The target is the alkaline shock family protein YloU from Pseudonocardia.

Target sequence: MMRAQLDQLGRIARAVLDCPDVVSLHAGPTGRIASATATGRIVGLLFQGQCLVVGVIAERDTTNAEVTASVRRAVRPLLPGPMAVTVIVSAPRPSTAGV

Starting nanobody (numbered sequentially, not by an antibody scheme): EVQLVESGGGLVQAGDSLRLSCTASGRTSSLYYMAWFRQAPGKEREFVSVIRWSSGSTDYADSVRGRFSISADSAKNTVYLQMNSLKPEDTAVYYCAVQTKEVPAYLHSKYLYSHWGQGTQVTVSS

A model of the two together, with the target as the first chain:
């Protein structure tokens, strides 16, 4: 479960981050979009039933619809079968600009 | 685009030390994580060490913890891997890798890294 699961999650994370309209992976508004393993976790990815939930922060001038389409297109080849992909786009939380 | 060049590999005896360097060039404003991986013949490329560029925080694979040390010189866009108490099991091609976006994830996965160097050979004889 450890190496193979981390490789799968790593490939999906890389595909999401390679989208030019994605700034980062994000745990979502309630912090629940994450996959935990014995050696760590990947924030922003969660398999839930027959669905992959992906949390992201989008680039400033990208609509939620645009980034959702980009992420779905990027991860589709990495998923088994017709698994649904739900993308949750969160507002950026700048550590310096907001305070 | 960022380019990575490793150097410092060579042939050494067990118990010796060696220092590897990896210099980044090109679009270096996006360096978030720089890491070392290694690949022995017939084996998968495996994680060795990572440094977070902004904070200097580090992590190591258990097999090298206490023997290897990663450090960075931001003025030179260079990371180093100091390898002490080398063992024949450390024989591998060592690769430098970078992730150019912030990732709140476990950084040991080779699939999280977007750019790679060509590698430098380290051979540790008995």
């Amino acid at each position: 479960m450890m190496r193979a699961q981390l490789d799968q999650l790593g490939r999906i994370a890389r595909a999401v981050l390679d989208c030019p309209d994605v700034v980062s992976l994000h745990a979502g508004p309630t912090g629940r979009i994450a996959s935990a393993t014995a050696t760590g976790r990947i924030v922003g990815l969660l398999f839930q039933g027959q669905c992959l939930v992906v949390g992201v922060i989008a680039e400033r001038d990208t609509t939620n619809a645009e980034v959702t389409a980009s992420v779905r297109r990027a991860v589709r080849p990495l998923l088994p079968g017709p698994m649904a992909v739900t993308v949750i786009v969160s507002a950026p939380r700048p550590s310096t600009a907001g305070v | 685009e960022v380019q990575l060049v490793e150097s410092g590999g060579g042939l050494v005896q067990a118990g010796d030390s060696l220092r590897l360097s990896c210099t980044a060039s090109g679009r270096t404003s996006s360096l978030y994580y720089m890491a070392w991986f290694r690949q022995a013949p017939g084996k998968e490329r495996e994680f060795v060490s990572v440094i977070r560029w902004s904070s200097g925080s580090t992590d190591y694979a258990d097999s090298v913890r206490g023997r290897f040390s990663i450090s960075a010189d931001s003025a030179k866009n260079t990371v180093y891997l100091q390898m002490n108490s080398l063992k024949p099991e450390d024989t591998a091609v060592y690769y430098c890798a970078v992730q150019t976006k912030e990732v709140p994830a476990y950084l040991h996965s080779k699939y999280l890294y977007s750019h790679w160097g060509q590698g430098t050979q380290v051979t540790v004889s008995s």

Every structure and binding outcome here is computed, and none comes from an experiment.

## Step 1: Tyr111Met

Tyr111Met in the binder's CDR3 is predicted to weaken binding. Tyr111 lies against Asp7, Gly10 and Arg11 on a target helix and hydrogen-bonds to Arg11. With methionine, the binder has no reliable placement. A flat ring probably suits the space over a glycine, and methionine has neither the ring nor the hydroxyl. The tyrosine stays.

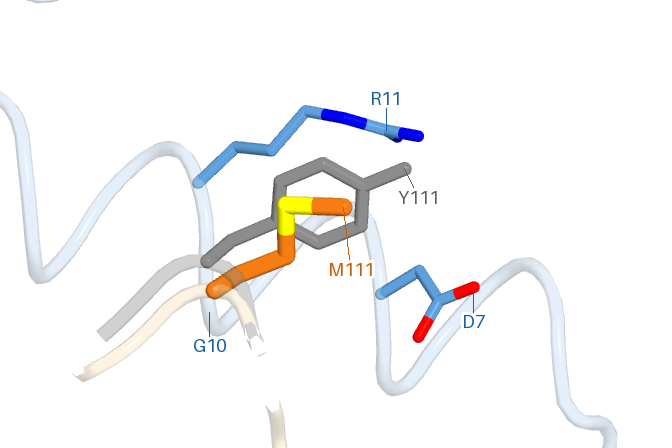
Tyr111Met beside target Asp7, Gly10 and Arg11, with the old side chain in gray, the new one in orange and target residues in blue. Here and below, any dashes link polar atoms that lie close in one sampled model; the text goes by what most predictions agree on, which may be fewer bonds.

## Step 2: Glu102Tyr

Swapped into the working design, Glu102Tyr does not alter predicted binding. This CDR3 glutamate only grazes target Leu17 and Ser24, and tyrosine adds just a light touch on Leu25. The position seems too peripheral for a ring to bury useful surface, and Glu102 remains.

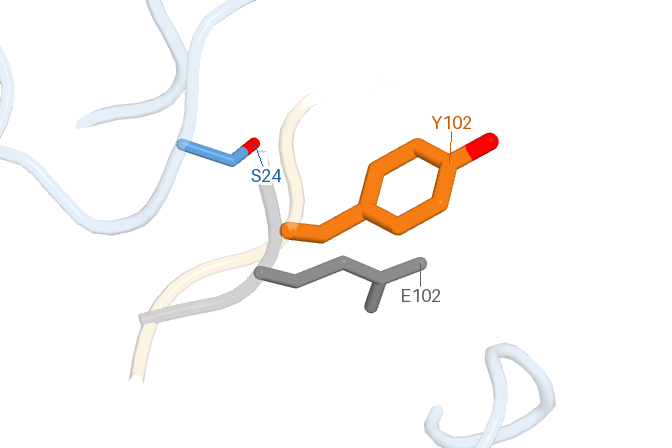
Glu102Tyr beside target Ser24.

## Step 3: Lys101Trp

Carrying Lys101Trp, the binder is predicted to bind less well than the working design. Lys101, in CDR3, rests on target Leu17 and hydrogen-bonds to the backbone of Leu17, Cys19 and Val22, where a helix gives way to a loop. The tryptophan variant cannot be placed with confidence. Lysine's slender chain and charged tip can reach into a cluster of backbone carbonyls, which a bulky indole is unlikely to satisfy. Lys101 is kept.

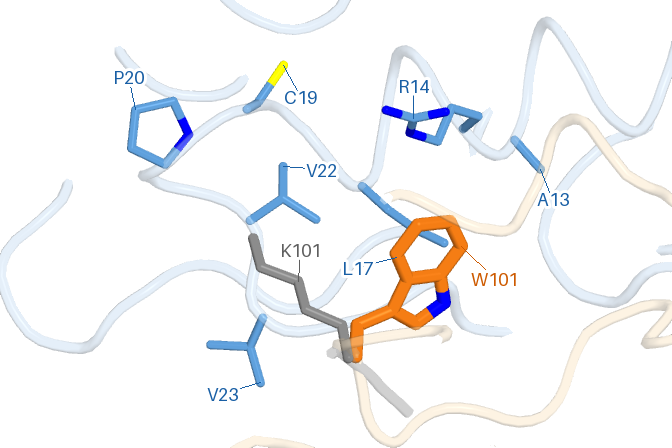
Lys101Trp laid onto the earlier design's pose, with target Ala13, Arg14, Leu17, Cys19, Pro20, Val22 and Val23.

## Step 4: Ala105Glu

Ala105Glu in CDR3 leaves predicted binding about as it is. Alanine sits against Ile42 on a target strand, whereas glutamate contacts Val43 and forms a salt bridge with Arg41. Binder Glu44 also pairs with target Arg3. However, binder Pro104 loses its backbone hydrogen bond to Val43, and binder Leu112 leaves target Gly10. The gains and losses may cancel, and the alanine is retained.

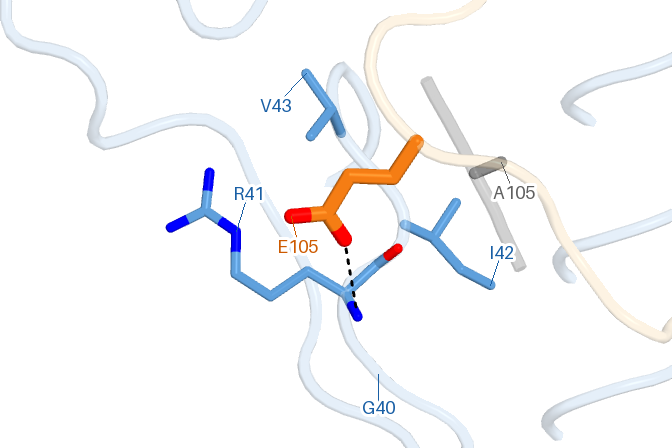
Ala105Glu beside target Gly40, Arg41, Ile42 and Val43.

## Step 5: Tyr106Arg/Tyr111Thr

Introduced together into CDR3, Tyr106Arg/Tyr111Thr impairs predicted binding. Tyr106 lies against target Leu6, Thr39 and Gly40 and pairs its backbone with that of Arg41, while Tyr111 covers the helix around Gly10. Without these rings, no dependable complex emerges. Either substitution could be responsible, since one puts a positive charge near Arg41 and the other uncovers the helix. Neither is kept.

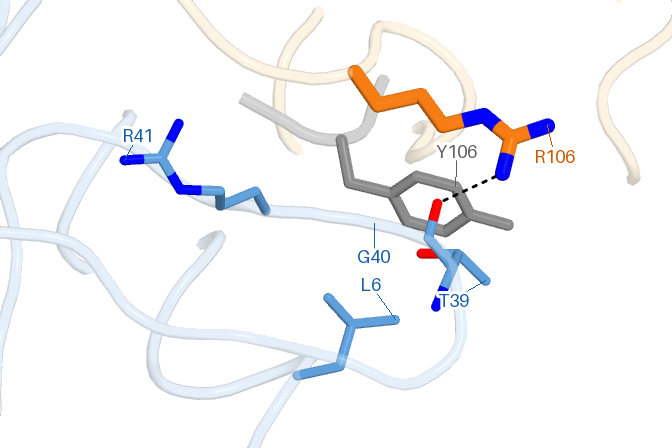
Tyr106Arg beside target Leu6, Thr39, Gly40 and Arg41.

## Step 6: Tyr106Lys

With Tyr106Lys alone, the binder falls below the working design in predicted binding. The tyrosine's contacts with target Leu6, Thr39, Gly40 and Arg41 give way to an uncertain pose. A long, positive side chain is plausibly a poor match for a spot between a leucine and an arginine, although this step cannot separate that from the loss of the ring. The substitution is dropped.

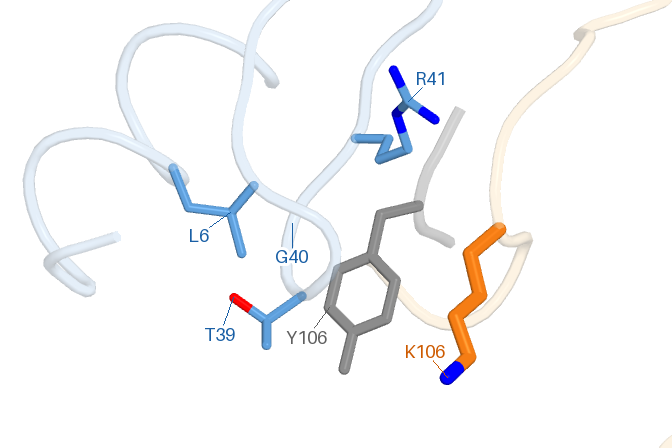
Tyr106Lys beside target Leu6, Thr39, Gly40 and Arg41.

## Step 7: Leu112Gln

Leu112Gln in CDR3 is predicted to weaken binding. Leucine rests on target Gly10, and with glutamine the binder finds no convincing position. Glycine leaves the helix surface open to close nonpolar packing, and an amide may be costly to bury there. Leu112 stays.

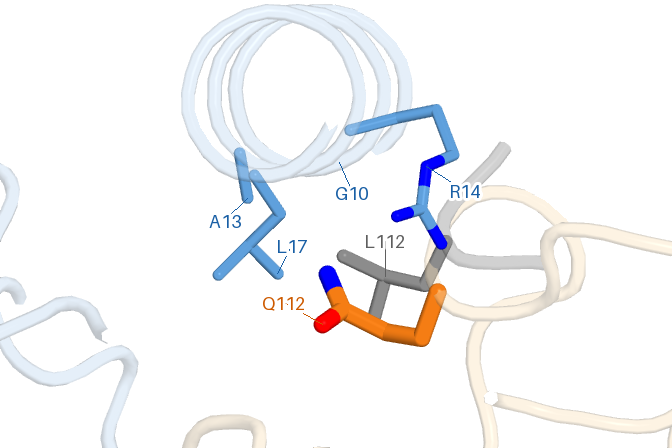
Leu112Gln beside target Gly10, Ala13, Arg14 and Leu17.

## Step 8: Pro104Asp

Placed in the working design's CDR3, Pro104Asp boosts predicted binding. Proline contacts target Leu25 and Val43 and makes a backbone hydrogen bond to Val43. Aspartate gives up Leu25, keeps the Val43 packing and hydrogen bond, and adds a salt bridge to Arg41.

As in step 4, binder Glu44 pairs with target Arg3 and binder Leu112 leaves target Gly10. The likely advantage over Ala105Glu is that this acid reaches Arg41 without breaking the backbone pairing. Pro104Asp joins the working design.

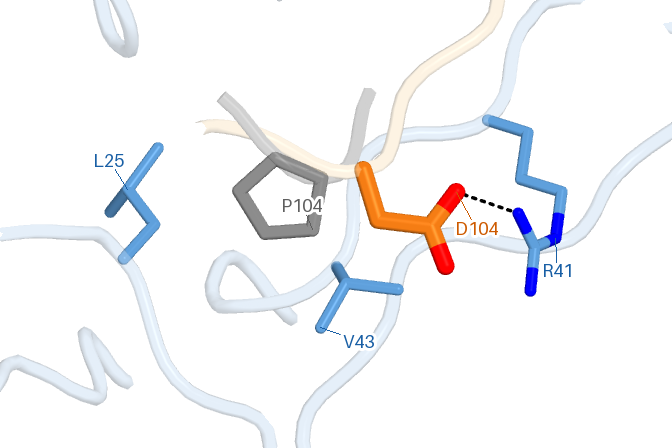
Pro104Asp beside target Leu25, Arg41 and Val43.

## Step 9: Ser114Asp

Carrying Ser114Asp, the binder is impaired in predicted binding relative to the working design. This CDR3 serine lies against target Arg14, while the aspartate hardly reaches it and makes no salt bridge. In this pose the added charge appears to go unpaired, possibly made worse by target Asp18 nearby. The serine remains.

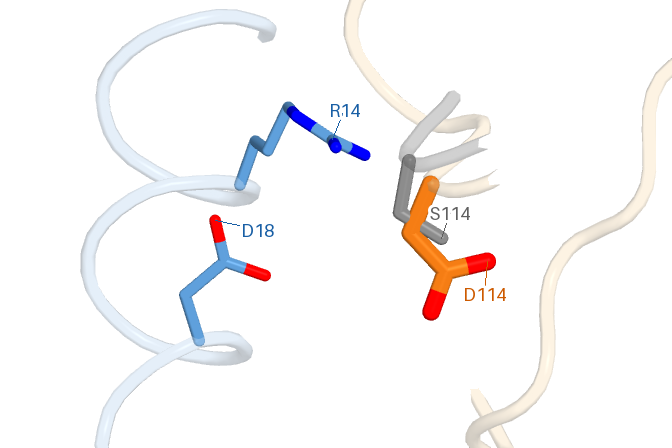
Ser114Asp beside target Arg14 and Asp18.

## Step 10: Glu102Arg

Glu102Arg in the binder has no clear effect on predicted binding. Glutamate skims target Leu17, Val23, Ser24 and Leu25, and arginine does much the same without Val23. Binder Leu112 also returns to target Gly10. Tolerance of a reversed charge again suggests that position 102 contributes little, and the working design is unchanged.

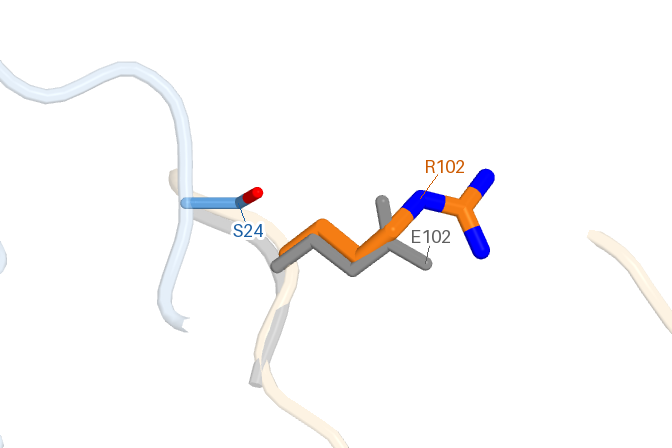
Glu102Arg beside target Ser24.

## Step 11: Gln99Ser/Val103Phe

Swapped into CDR3, Gln99Ser/Val103Phe lowers predicted binding. Gln99 brushes target Arg14 and Leu17, while serine makes no lasting contact. Val103 touches target Leu17 and Leu25, but phenylalanine keeps only Leu17. Binder Tyr106 also leaves target Leu6, and binder Tyr113 and Ser114 lose their hold on Arg14. The ring may be too large and shift the loop, but its effect cannot be separated from the serine's. Both are discarded.

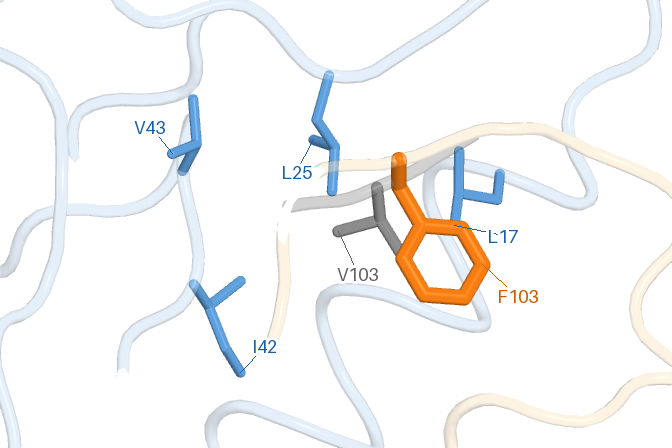
Val103Phe beside target Leu17, Leu25, Ile42 and Val43.

## Step 12: Gln99Ile

With Gln99Ile, the binder improves on the working design in predicted binding. Isoleucine loses glutamine's faint contact with target Arg14 and Leu17. Binder Tyr106 also comes off target Leu6, and binder Tyr113 loses its backbone hydrogen bond to Arg14. The contacts therefore do not explain the gain, though a branched, nonpolar residue might steady the base of CDR3. Gln99Ile is carried forward.

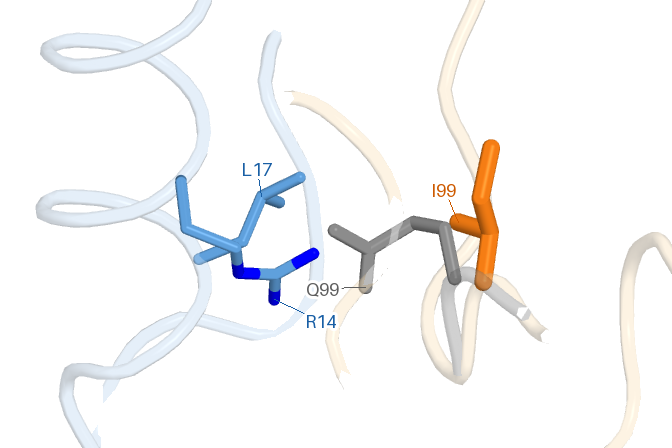
Gln99Ile with target Arg14 and Leu17.

## Step 13: Asp104Glu/Ser114Asp

Asp104Glu/Ser114Asp in the binder leaves predicted binding about the same. Both acids at 104 contact target Val43 and bond to its backbone, and in this comparison neither bridges to Arg41. Asp114 keeps serine's packing on target Arg14 and this time forms a salt bridge with it, but sits close to the like charge of Asp18. Binder Tyr106 trades target Gly40 for Leu6. Attraction and repulsion may offset each other, and the pair is not adopted.

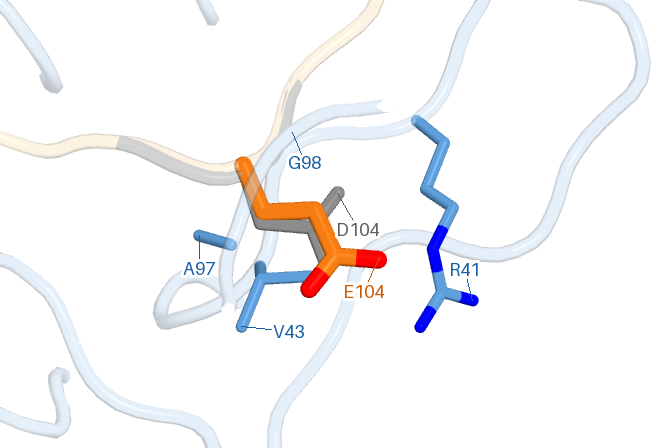
Asp104Glu with target Arg41, Val43, Ala97 and Gly98.

## Step 14: Leu31Ile/Tyr106Thr

Added to the working design, Leu31Ile/Tyr106Thr boosts predicted binding. Position 31, in CDR1, has no stable target contact before or after. At 106, threonine gives up target Thr39, keeps Gly40 and the backbone pairing with Arg41, and gains packing on Leu6 and a further hydrogen bond to the Arg41 backbone. Binder Ser109 gains a hydrogen bond to target Asp7, while binder Val103 leaves Leu17.

A short side chain with a hydroxyl seems well suited to the strand's edge, and a ring is evidently not required. Neither substitution is tested alone, so the credit cannot be assigned. Both enter the working design.

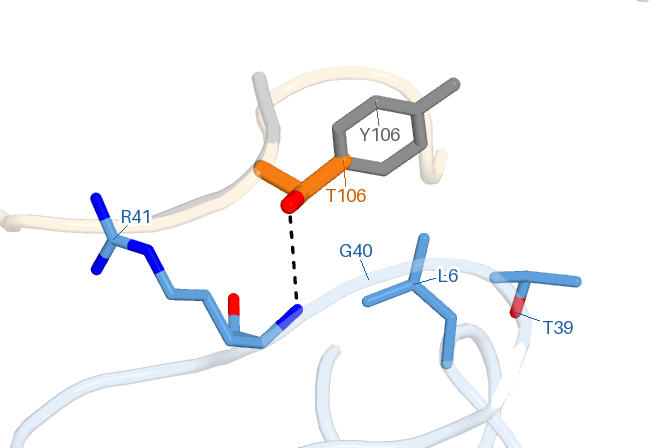
Tyr106Thr beside target Leu6, Thr39, Gly40 and Arg41.

## Step 15: Glu102Arg/Ser114Asp

Carrying Glu102Arg/Ser114Asp, the binder is level with the working design in predicted binding. Arg102 exchanges glutamate's light contacts around target Ser24 for a position near the like charge of target Arg93. Asp114 packs against target Arg14, as serine does, and adds a salt bridge. Once again that bridge comes with no net gain, perhaps because it is exposed to water or offset by the repulsion at 102. Neither substitution is kept.

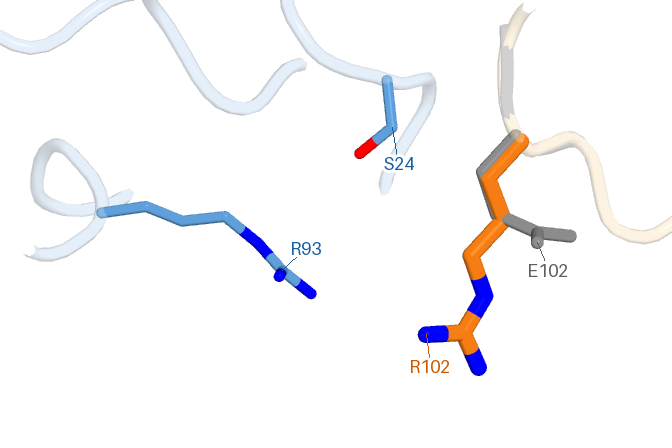
Glu102Arg with target Ser24 and Arg93.

## Step 16: Asp104Glu

Asp104Glu in the binder is predicted to leave binding essentially as it is. Here both acids bridge to target Arg41, contact Val43 and bond to its backbone. Binder Val103 regains target Leu17 and Leu25, while binder Leu112 loses a backbone hydrogen bond to Arg14 and Ser114 loses its packing there. The site seems to accept either length of acid, and Asp104 stays.

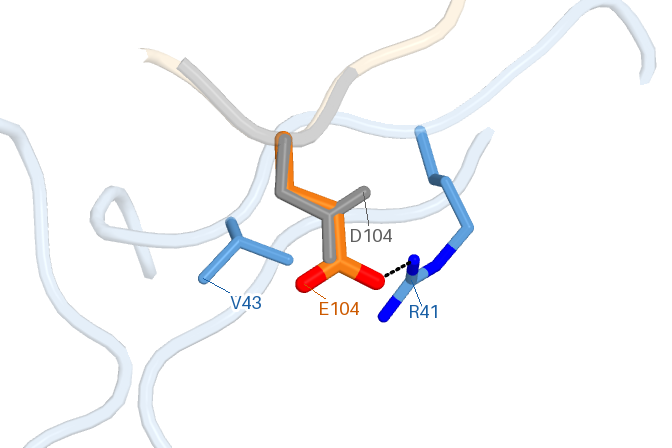
Asp104Glu beside target Arg41 and Val43.

## The final design

The best design is the one from step 14, carrying Leu31Ile/Gln99Ile/Pro104Asp/Tyr106Thr. It is predicted to bind far better than the starting nanobody, and its interface is modelled with confidence.

Final sequence: EVQLVESGGGLVQAGDSLRLSCTASGRTSSIYYMAWFRQAPGKEREFVSVIRWSSGSTDYADSVRGRFSISADSAKNTVYLQMNSLKPEDTAVYYCAVITKEVDATLHSKYLYSHWGQGTQVTVSS

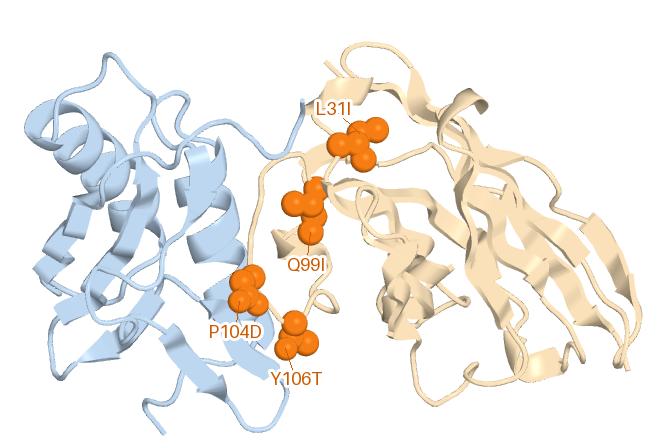
The whole final complex, with the target in pale blue, the binder in pale orange and side chains that differ from the start as orange spheres.

## What this target wants from a binder

The predictions favor a CDR3 that pairs with the target strand from Gly40 to Val43 while covering the helix from Leu6 to Leu17. Along the strand, they favor an acid at binder position 104 that can reach Arg41 while keeping the backbone bond to Val43. Alanine suffices at 105 against Ile42. The preferred residue at 106 is a small, hydrogen-bonding threonine, seen only alongside Ile31.

Along the helix, the favored binder residues are Ser109 for bonding to Asp7, an aromatic Tyr111 over Gly10 and Arg11, a nonpolar Leu112 by Gly10, and a small, neutral Ser114 against Arg14. Lys101 supplies a slim, positive side chain for the backbone at the helix's end. Isoleucine is favored at 99 despite making no steady contact, and position 102 tolerates acidic, basic and aromatic residues.

The predictions argue against a bulky ring at 101, a positive charge at 106, losing the tyrosine at 111 and an amide at 112, with weaker evidence against enlarging Val103. An extra salt bridge is no guarantee of improvement: an acid at 105 brings no predicted gain, and designs with one at 114 are at best unchanged.